# Side-chain changes in a minibinder against a Helicobacter FkbM protein

An arginine on a strand, flanked by aromatic residues, marked the binding site on the target, a methyltransferase FkbM domain-containing protein from Helicobacter. A neighbouring helix added more aromatic surface. All structures and binding effects here were computed rather than measured, and remain predictions however plausible.

Target sequence: MLNYSSIFIKIDIEGEELHALFGMQQIIKHYHPILAISVYHGISDFYTIPQYILSLYKNYRIYFRHYSQGLIESVMFFIPLGVN

Starting 94-residue binder: QNPKDVVKAGENPKTFKDLMEVGSLDFLQTMLETGSVKKAFDAVERAISSSGVSKKDKARARRIFSEARKKVAPYASSPKASFGVFFDYIVKQL

Co-folded model of the target and the binder:
């Protein structure tokens, strides 16, 4: 399942997630890293972040988790298809 | 939380919370693919119906998603606004 040497990138920077993703767009396009992106810093993040990531690499599966350890903690996971 | 556990929970929801997260994901993916609020809520219902959670948890999920549908309806022509209203409501129910 995740037995390849996959790069795992977690982004949680107070609403600057999209700028960080833009800065790493070549890595996403070419290496398809596993991404864990916080989406609770702005209401539009739930739409804009997955829209942008899928524009860079269409073959991600998205998973959503809401963690109870903080105020309204929501994280989207982007898992590349065919990573086995 | 590690990606393997996230994938496992998303593929086989066992709790009310898992179901709410999977349904919200199916809404998201269908909205990104189609731009249709109707199709997105149809996908949510399929996720609820096919899940292995209890009848009580399915009913609770249906009530919450039904209320979300009412809140989203005025914004159906704007996918961005629909997402915003949907997730703002759903996150408050988790």
């Amino acid at each position: 399942m995740l037995n390849y040497s996959s790069i795992f990138i977690k982004i949680d920077i107070e609403g600057e997630e999209l700028h960080a993703l833009f800065g790493m767009q070549q890595i996403i396009k070419h290496y398809h890293p596993i991404l864990a992106i916080s989406v609770y810093h702005g209401i539009s993040d739930f739409y804009t972040i997955p829209q942008y990531i899928l524009s860079l690499y269409k073959n991600y599966r998205i998973y959503f988790r809401h963690y109870s350890q903080g105020l309204i903690e929501s994280v989207m996971f982007f898992i590349p298809l065919g990573v086995n | 939380q590690n990606p393997k556990d996230v994938v496992k929970a998303g593929e086989n929801p066992k709790t009310f919370k898992d179901l709410m997260e999977v349904g919200s994901l199916d809404f998201l993916q269908t909205m990104l693919e189609t731009g249709s609020v109707k199709k997105a809520f149809d996908a949510v219902e399929r996720a609820i119906s096919s899940s292995g959670v209890s009848k009580k948890d399915k009913a609770r999920a249906r009530r919450i998603f039904s209320e979300a549908r009412k809140k989203v309806a005025p914004y159906a022509s704007s996918p961005k606004a629909s997402f915003g209203v949907f997730f703002d409501y759903i996150v408050k129910q988790l």

Binder helices 1 and 2 lay across the strand carrying target R65, while helices 2 and 5 met the helix carrying target F46 and Y47. Every mutation was made in the binder, on the best design so far, called the parent sequence.

Trial 1. The F83W variant seemed, in the prediction, to bind about as strongly as the parent sequence. The larger ring kept target Y47 and reached F46, but binder L28 lost target I62 and M76. Gains and losses may have cancelled, and the mutation was not kept.

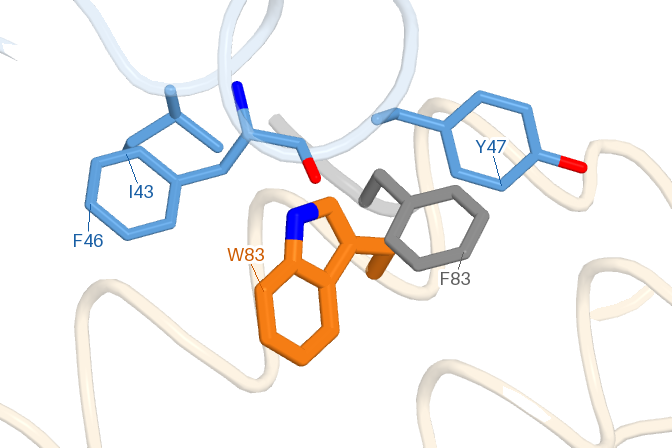
F83W beside target I43, F46 and Y47, with the old side chain gray, the new one orange and target residues blue. Dashes in these pictures mark polar contacts in a single prediction; a bond that most other predictions lack is treated as absent in the text.

Trial 2. Judged against the parent sequence, the predicted hold of F83V/V91L was far firmer. Binder V83 touched target F46 as well as Y47, and position 91 exchanged target I72 for F46 and H66. Two aliphatic side chains probably enclosed the F46 ring better, though neither could be credited alone. Both were carried forward.

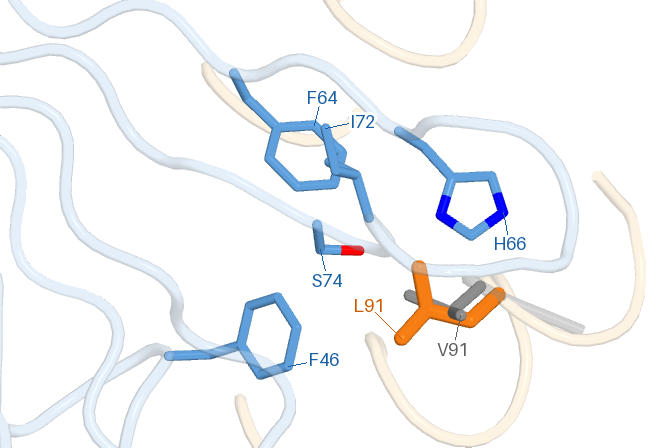
V91L with target F46, F64, H66, I72 and S74.

Trial 3. P3F/K80E was expected to leave the complex about as stable as before. Binder F3 added target I79 to the existing I34 contact, while E80 kept target Y47 but lost T48. Neither mutation was retained.

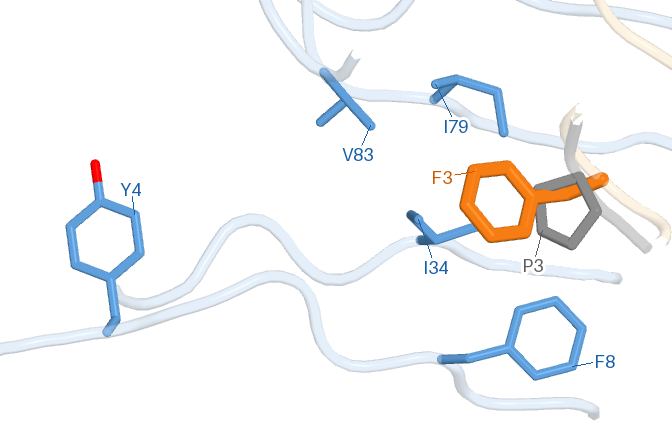
P3F with target Y4, F8, I34 and I79.

Trial 4. Under Q1L/L32F, predicted binding was worse. Binder L1 still rested against target Y67 but could not make glutamine's hydrogen bond. Binder F32 met target Y47, P50 and Q51 as leucine had, while binder L28 lost P50. Either the missing bond or crowding by the ring could have been responsible, and the pair was dropped.

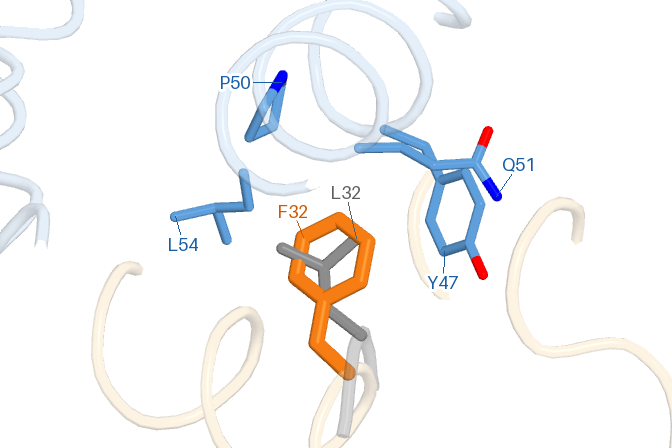
L32F with target Y47, P50, Q51 and L54.

Trial 5. The M31F variant, modelled with the target, was seemingly a weaker binder and was set aside. Neither side chain made lasting contact with the target. Elsewhere, binder Q29 gained hydrogen bonds to the target backbone, but E11 lost its salt bridge to target R61 and K80 lost target T48, suggesting an indirect effect through helix packing.

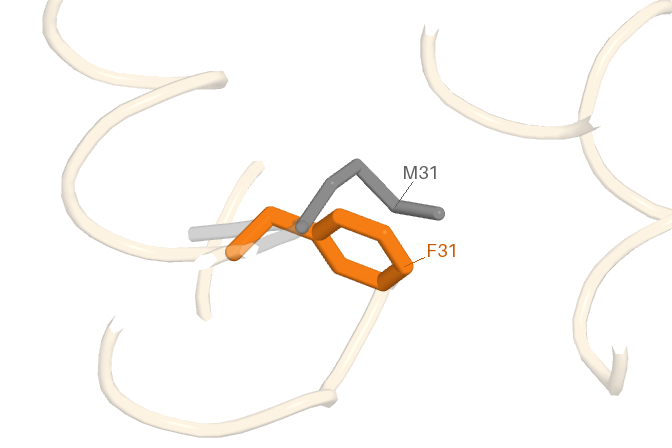
M31F, with no target residue near enough to draw.

Trial 6. After P3F alone, the computed affinity was about the same. The ring extended from target I34 to F77 and I79, while binder Q1 stopped leaning on target Y67. Covering more hydrophobic surface brought no evident net benefit, so proline stayed.

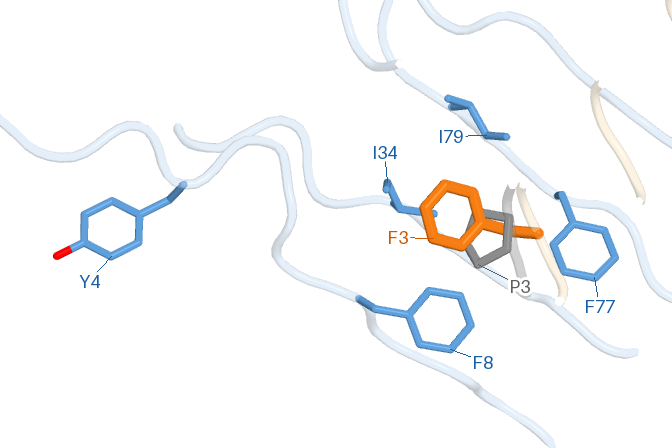
P3F with target Y4, F8, I34, F77 and I79.

Trial 7. The modelled E11V variant seemed to bind less strongly than the parent sequence. Binder E11 had formed a salt bridge with target R61 and had both touched and hydrogen-bonded to Y63. Short, nonpolar valine supplied none of this, which probably explained the decline. Glutamate stayed.

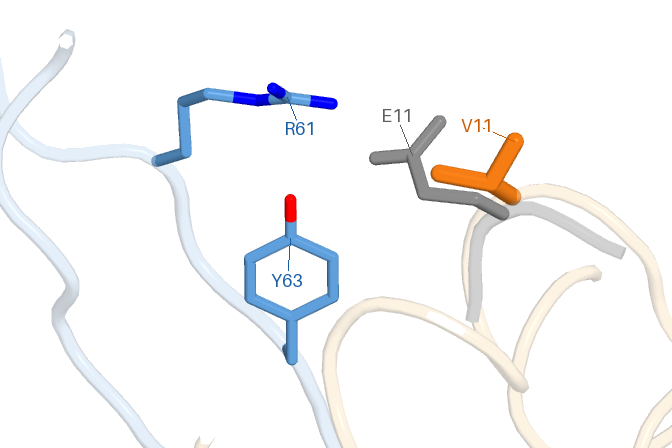
E11V with target R61 and Y63.

Trial 8. Compared with the parent sequence, E11L/F87A had a far looser predicted hold and was discarded. Like valine, leucine at position 11 gave up target R61 and Y63. Binder A87 kept target F46 but no longer reached F64. The steeper drop suggested an added cost from removing the ring, although F87A was not tested alone.

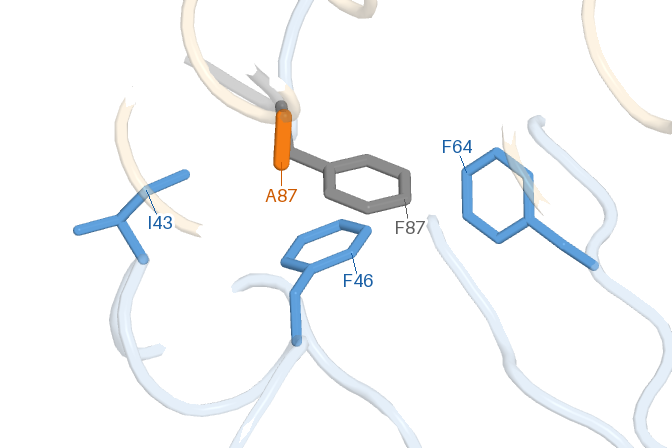
F87A with target I43, F46 and F64.

Trial 9. V83M/D88N was expected to weaken the complex and was not adopted. Binder M83 retained target Y47 but lost F46, and K80 slipped off target T48. Binder N88 touched target I43 as aspartate had. The contacts pointed toward position 83 without isolating it.

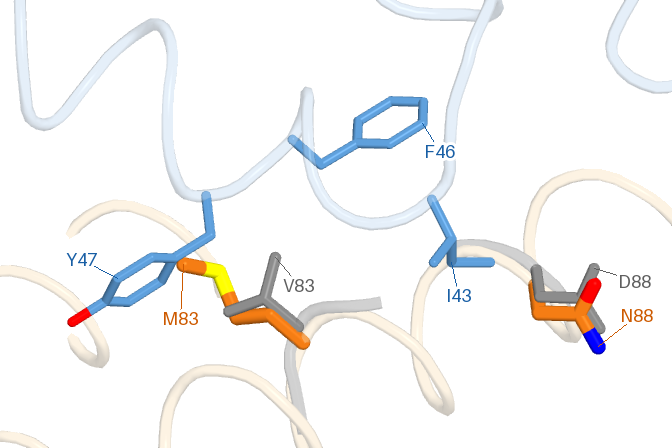
V83M/D88N with target I43, F46 and Y47.

Trial 10. Under K4S/E21P, modelled binding was far worse. Binder E21 had lain against target F64 and R65, paired with the charge of R65 and hydrogen-bonded to the H66 backbone. Proline lost all of this, and the binder shifted on the target. Position 4, previously free, merely grazed target Y63. Proline, which also disrupts helices, was the likelier cause, and neither mutation was kept.

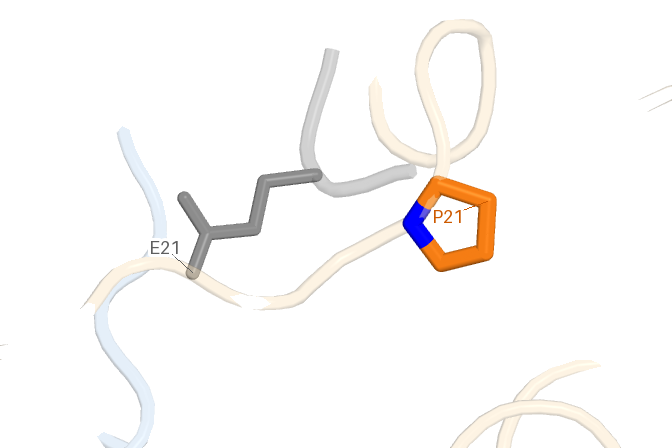
E21P, with the old binder laid onto the new pose and no target residue near enough to draw.

Trial 11. The L25A variant, modelled in the complex, was seemingly a stronger binder. Alanine kept target Y63 and gave up I62, which binder L28 now reached. Binder D26 gained a salt bridge with target R61, and Q29 a hydrogen bond to the backbone of target Y60. The smaller side chain may have let helix 2 settle against the strand. This variant became the parent sequence.

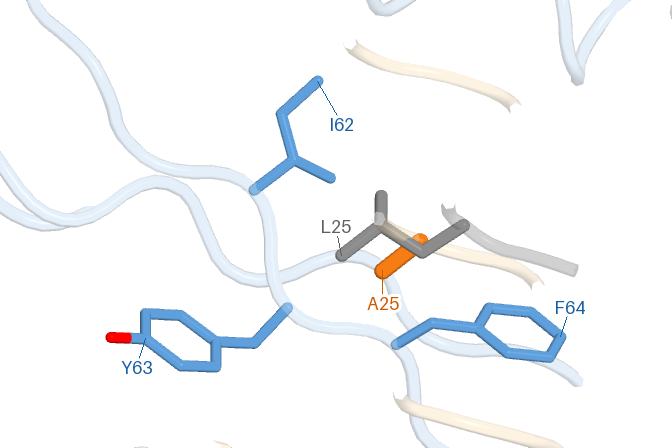
L25A with target I62, Y63 and F64.

Trial 12. After D88K, the predicted affinity was essentially unchanged. Lysine touched target I43 just as aspartate had, suggesting that charge mattered little there. The parent sequence stood.

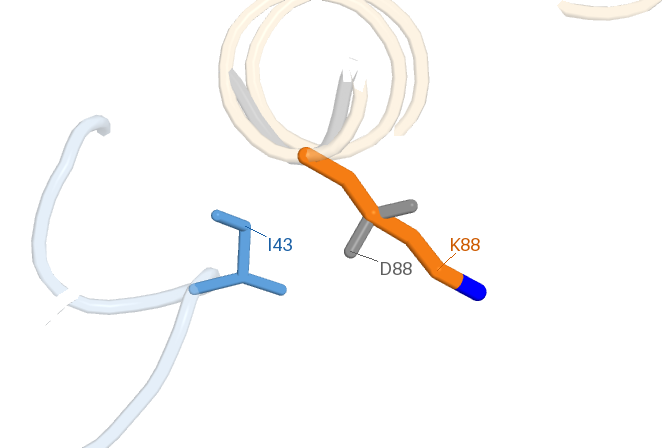
D88K with target I43.

Trial 13. The G10W/V83Y variant seemed, as computed, to bind far less strongly than the parent sequence. Binder G10 had only brushed target Y63, whereas tryptophan spread over R61, I62 and Y63, and binder E11 lost its hydrogen bond to Y63. Binder Y83 kept target Y47 but lost F46. Bulk at either position may have spoiled the fit, and both mutations were dropped.

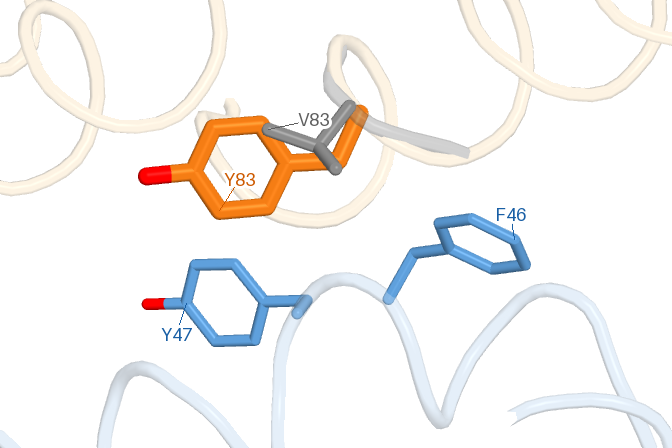
V83Y with target F46 and Y47.

Trial 14. Judged against the parent sequence, the modelled hold of E21I/F87V was far looser. Binder I21 kept only target F64, losing the R65 salt bridge and the H66 backbone bond. Binder D18 and K17 lost their matching interactions too, and V87 fell short of target F64. Both the polar network and the lost ring plausibly mattered, and the pair was rejected.

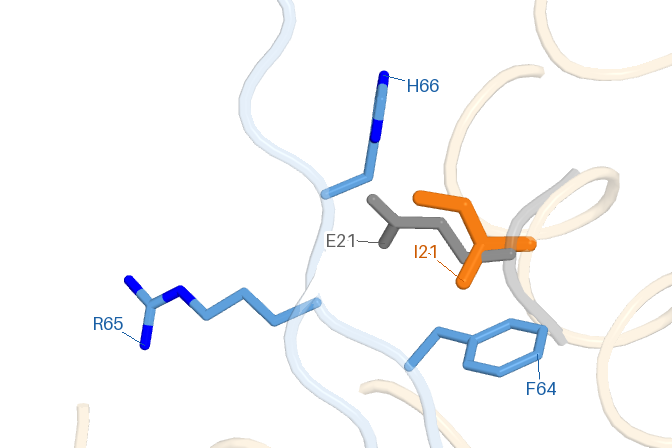
E21I with target F64, R65 and H66.

Trial 15. K4E was expected to leave the complex much as it was. Both side chains only skimmed target L2, which probably left the reversed charge little to act on. Lysine was retained.

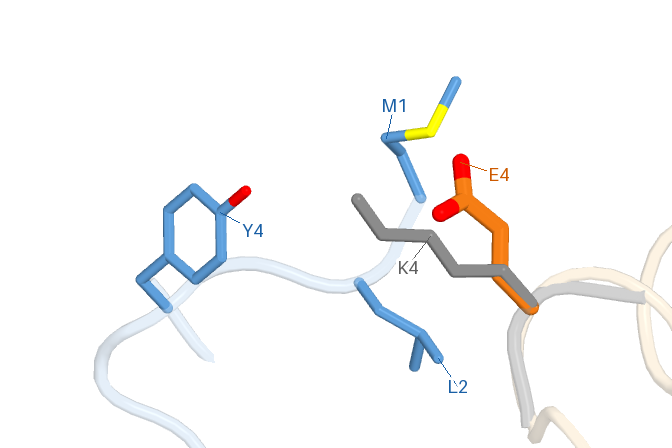
K4E with target M1, L2 and Y4.

Trial 16. Under L32R, predicted binding was far worse. Binder L32 had nestled among target Y47, P50, Q51 and L54. The variant could not be placed reliably, so its contacts were unknown, but burying a long, charged side chain in that largely nonpolar patch was probably costly. Leucine stayed.

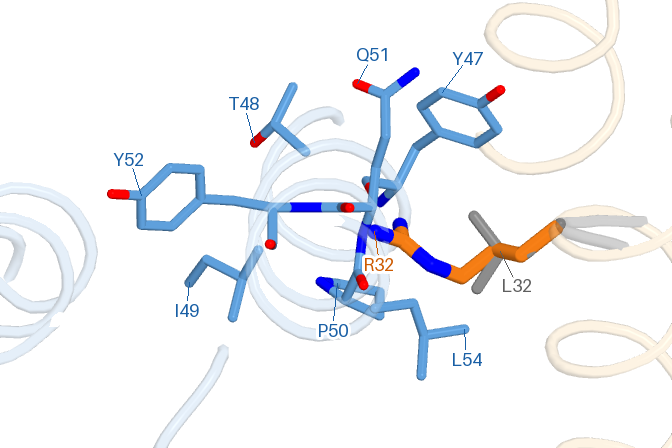
L32R laid onto the earlier design's pose, with target residues including Y47, P50, Q51 and L54.

Trial 17. The K4Y variant, modelled with the target, was seemingly no different as a binder and was not kept. Tyrosine found no stable partner, and lysine's faint contact with target L2 was apparently dispensable.

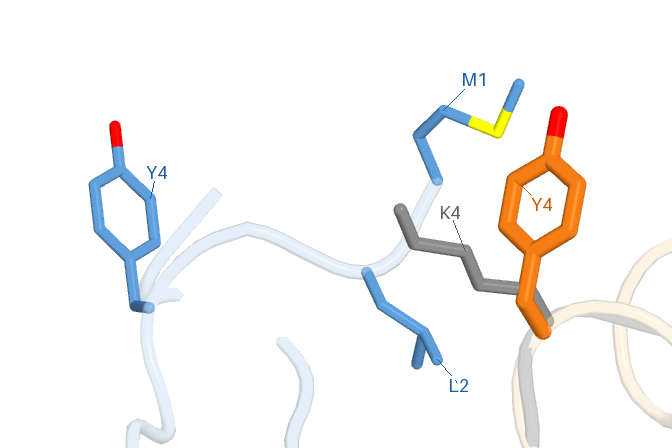
K4Y with target M1, L2 and Y4.

Trial 18. After V7I, the computed affinity was about the same. Isoleucine met target Y63 and I79 as valine had, its extra carbon gaining no new partner. The parent sequence was retained.

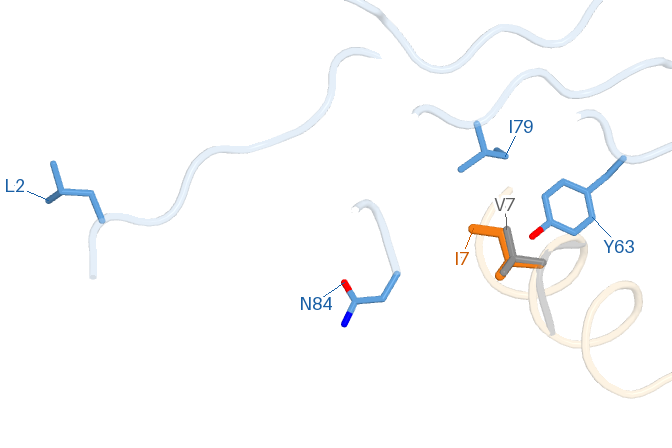
V7I with target L2, Y63, I79 and N84.

The best design overall carried L25A/F83V/V91L. It had a confidently modelled interface and was predicted to bind far better than the start.

Final sequence: QNPKDVVKAGENPKTFKDLMEVGSADFLQTMLETGSVKKAFDAVERAISSSGVSKKDKARARRIFSEARKKVAPYASSPKASVGVFFDYILKQL

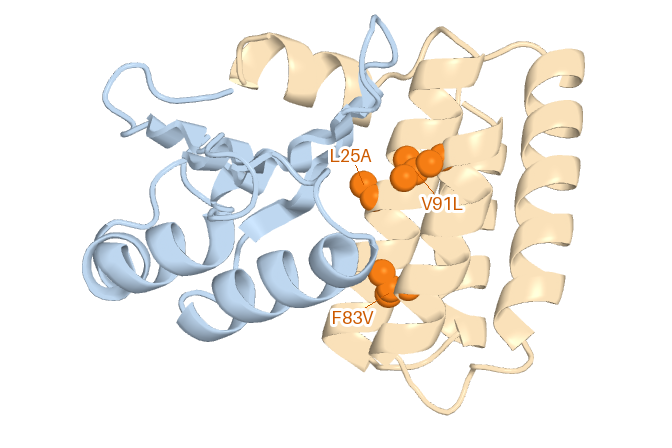
The final complex, with the target pale blue, the binder pale orange and the side chains of L25A/F83V/V91L as orange spheres.

The predictions favored a binder that matched two kinds of target surface. Around target F46 and Y47, they favored well-fitted hydrophobic side chains: leucine at binder position 32, valine at 83 together with leucine at 91, and phenylalanine at 87 spanning target F46 and F64. Along the strand, they favored glutamate at binder position 11 by target R61 and Y63, glutamate at 21 by target R65 and the H66 backbone, and a small alanine at 25. The preferences at 21, 83, 87 and 91 rested on paired mutations and were less certain individually.

Binder positions 3, 4, 7, 80 and 88 each tolerated a substitution without benefit. The predictions argued against replacing either glutamate with a nonpolar residue, putting arginine at 32 or phenylalanine at 31 and, more tentatively, shrinking 87 or adding bulk at 10 and 83.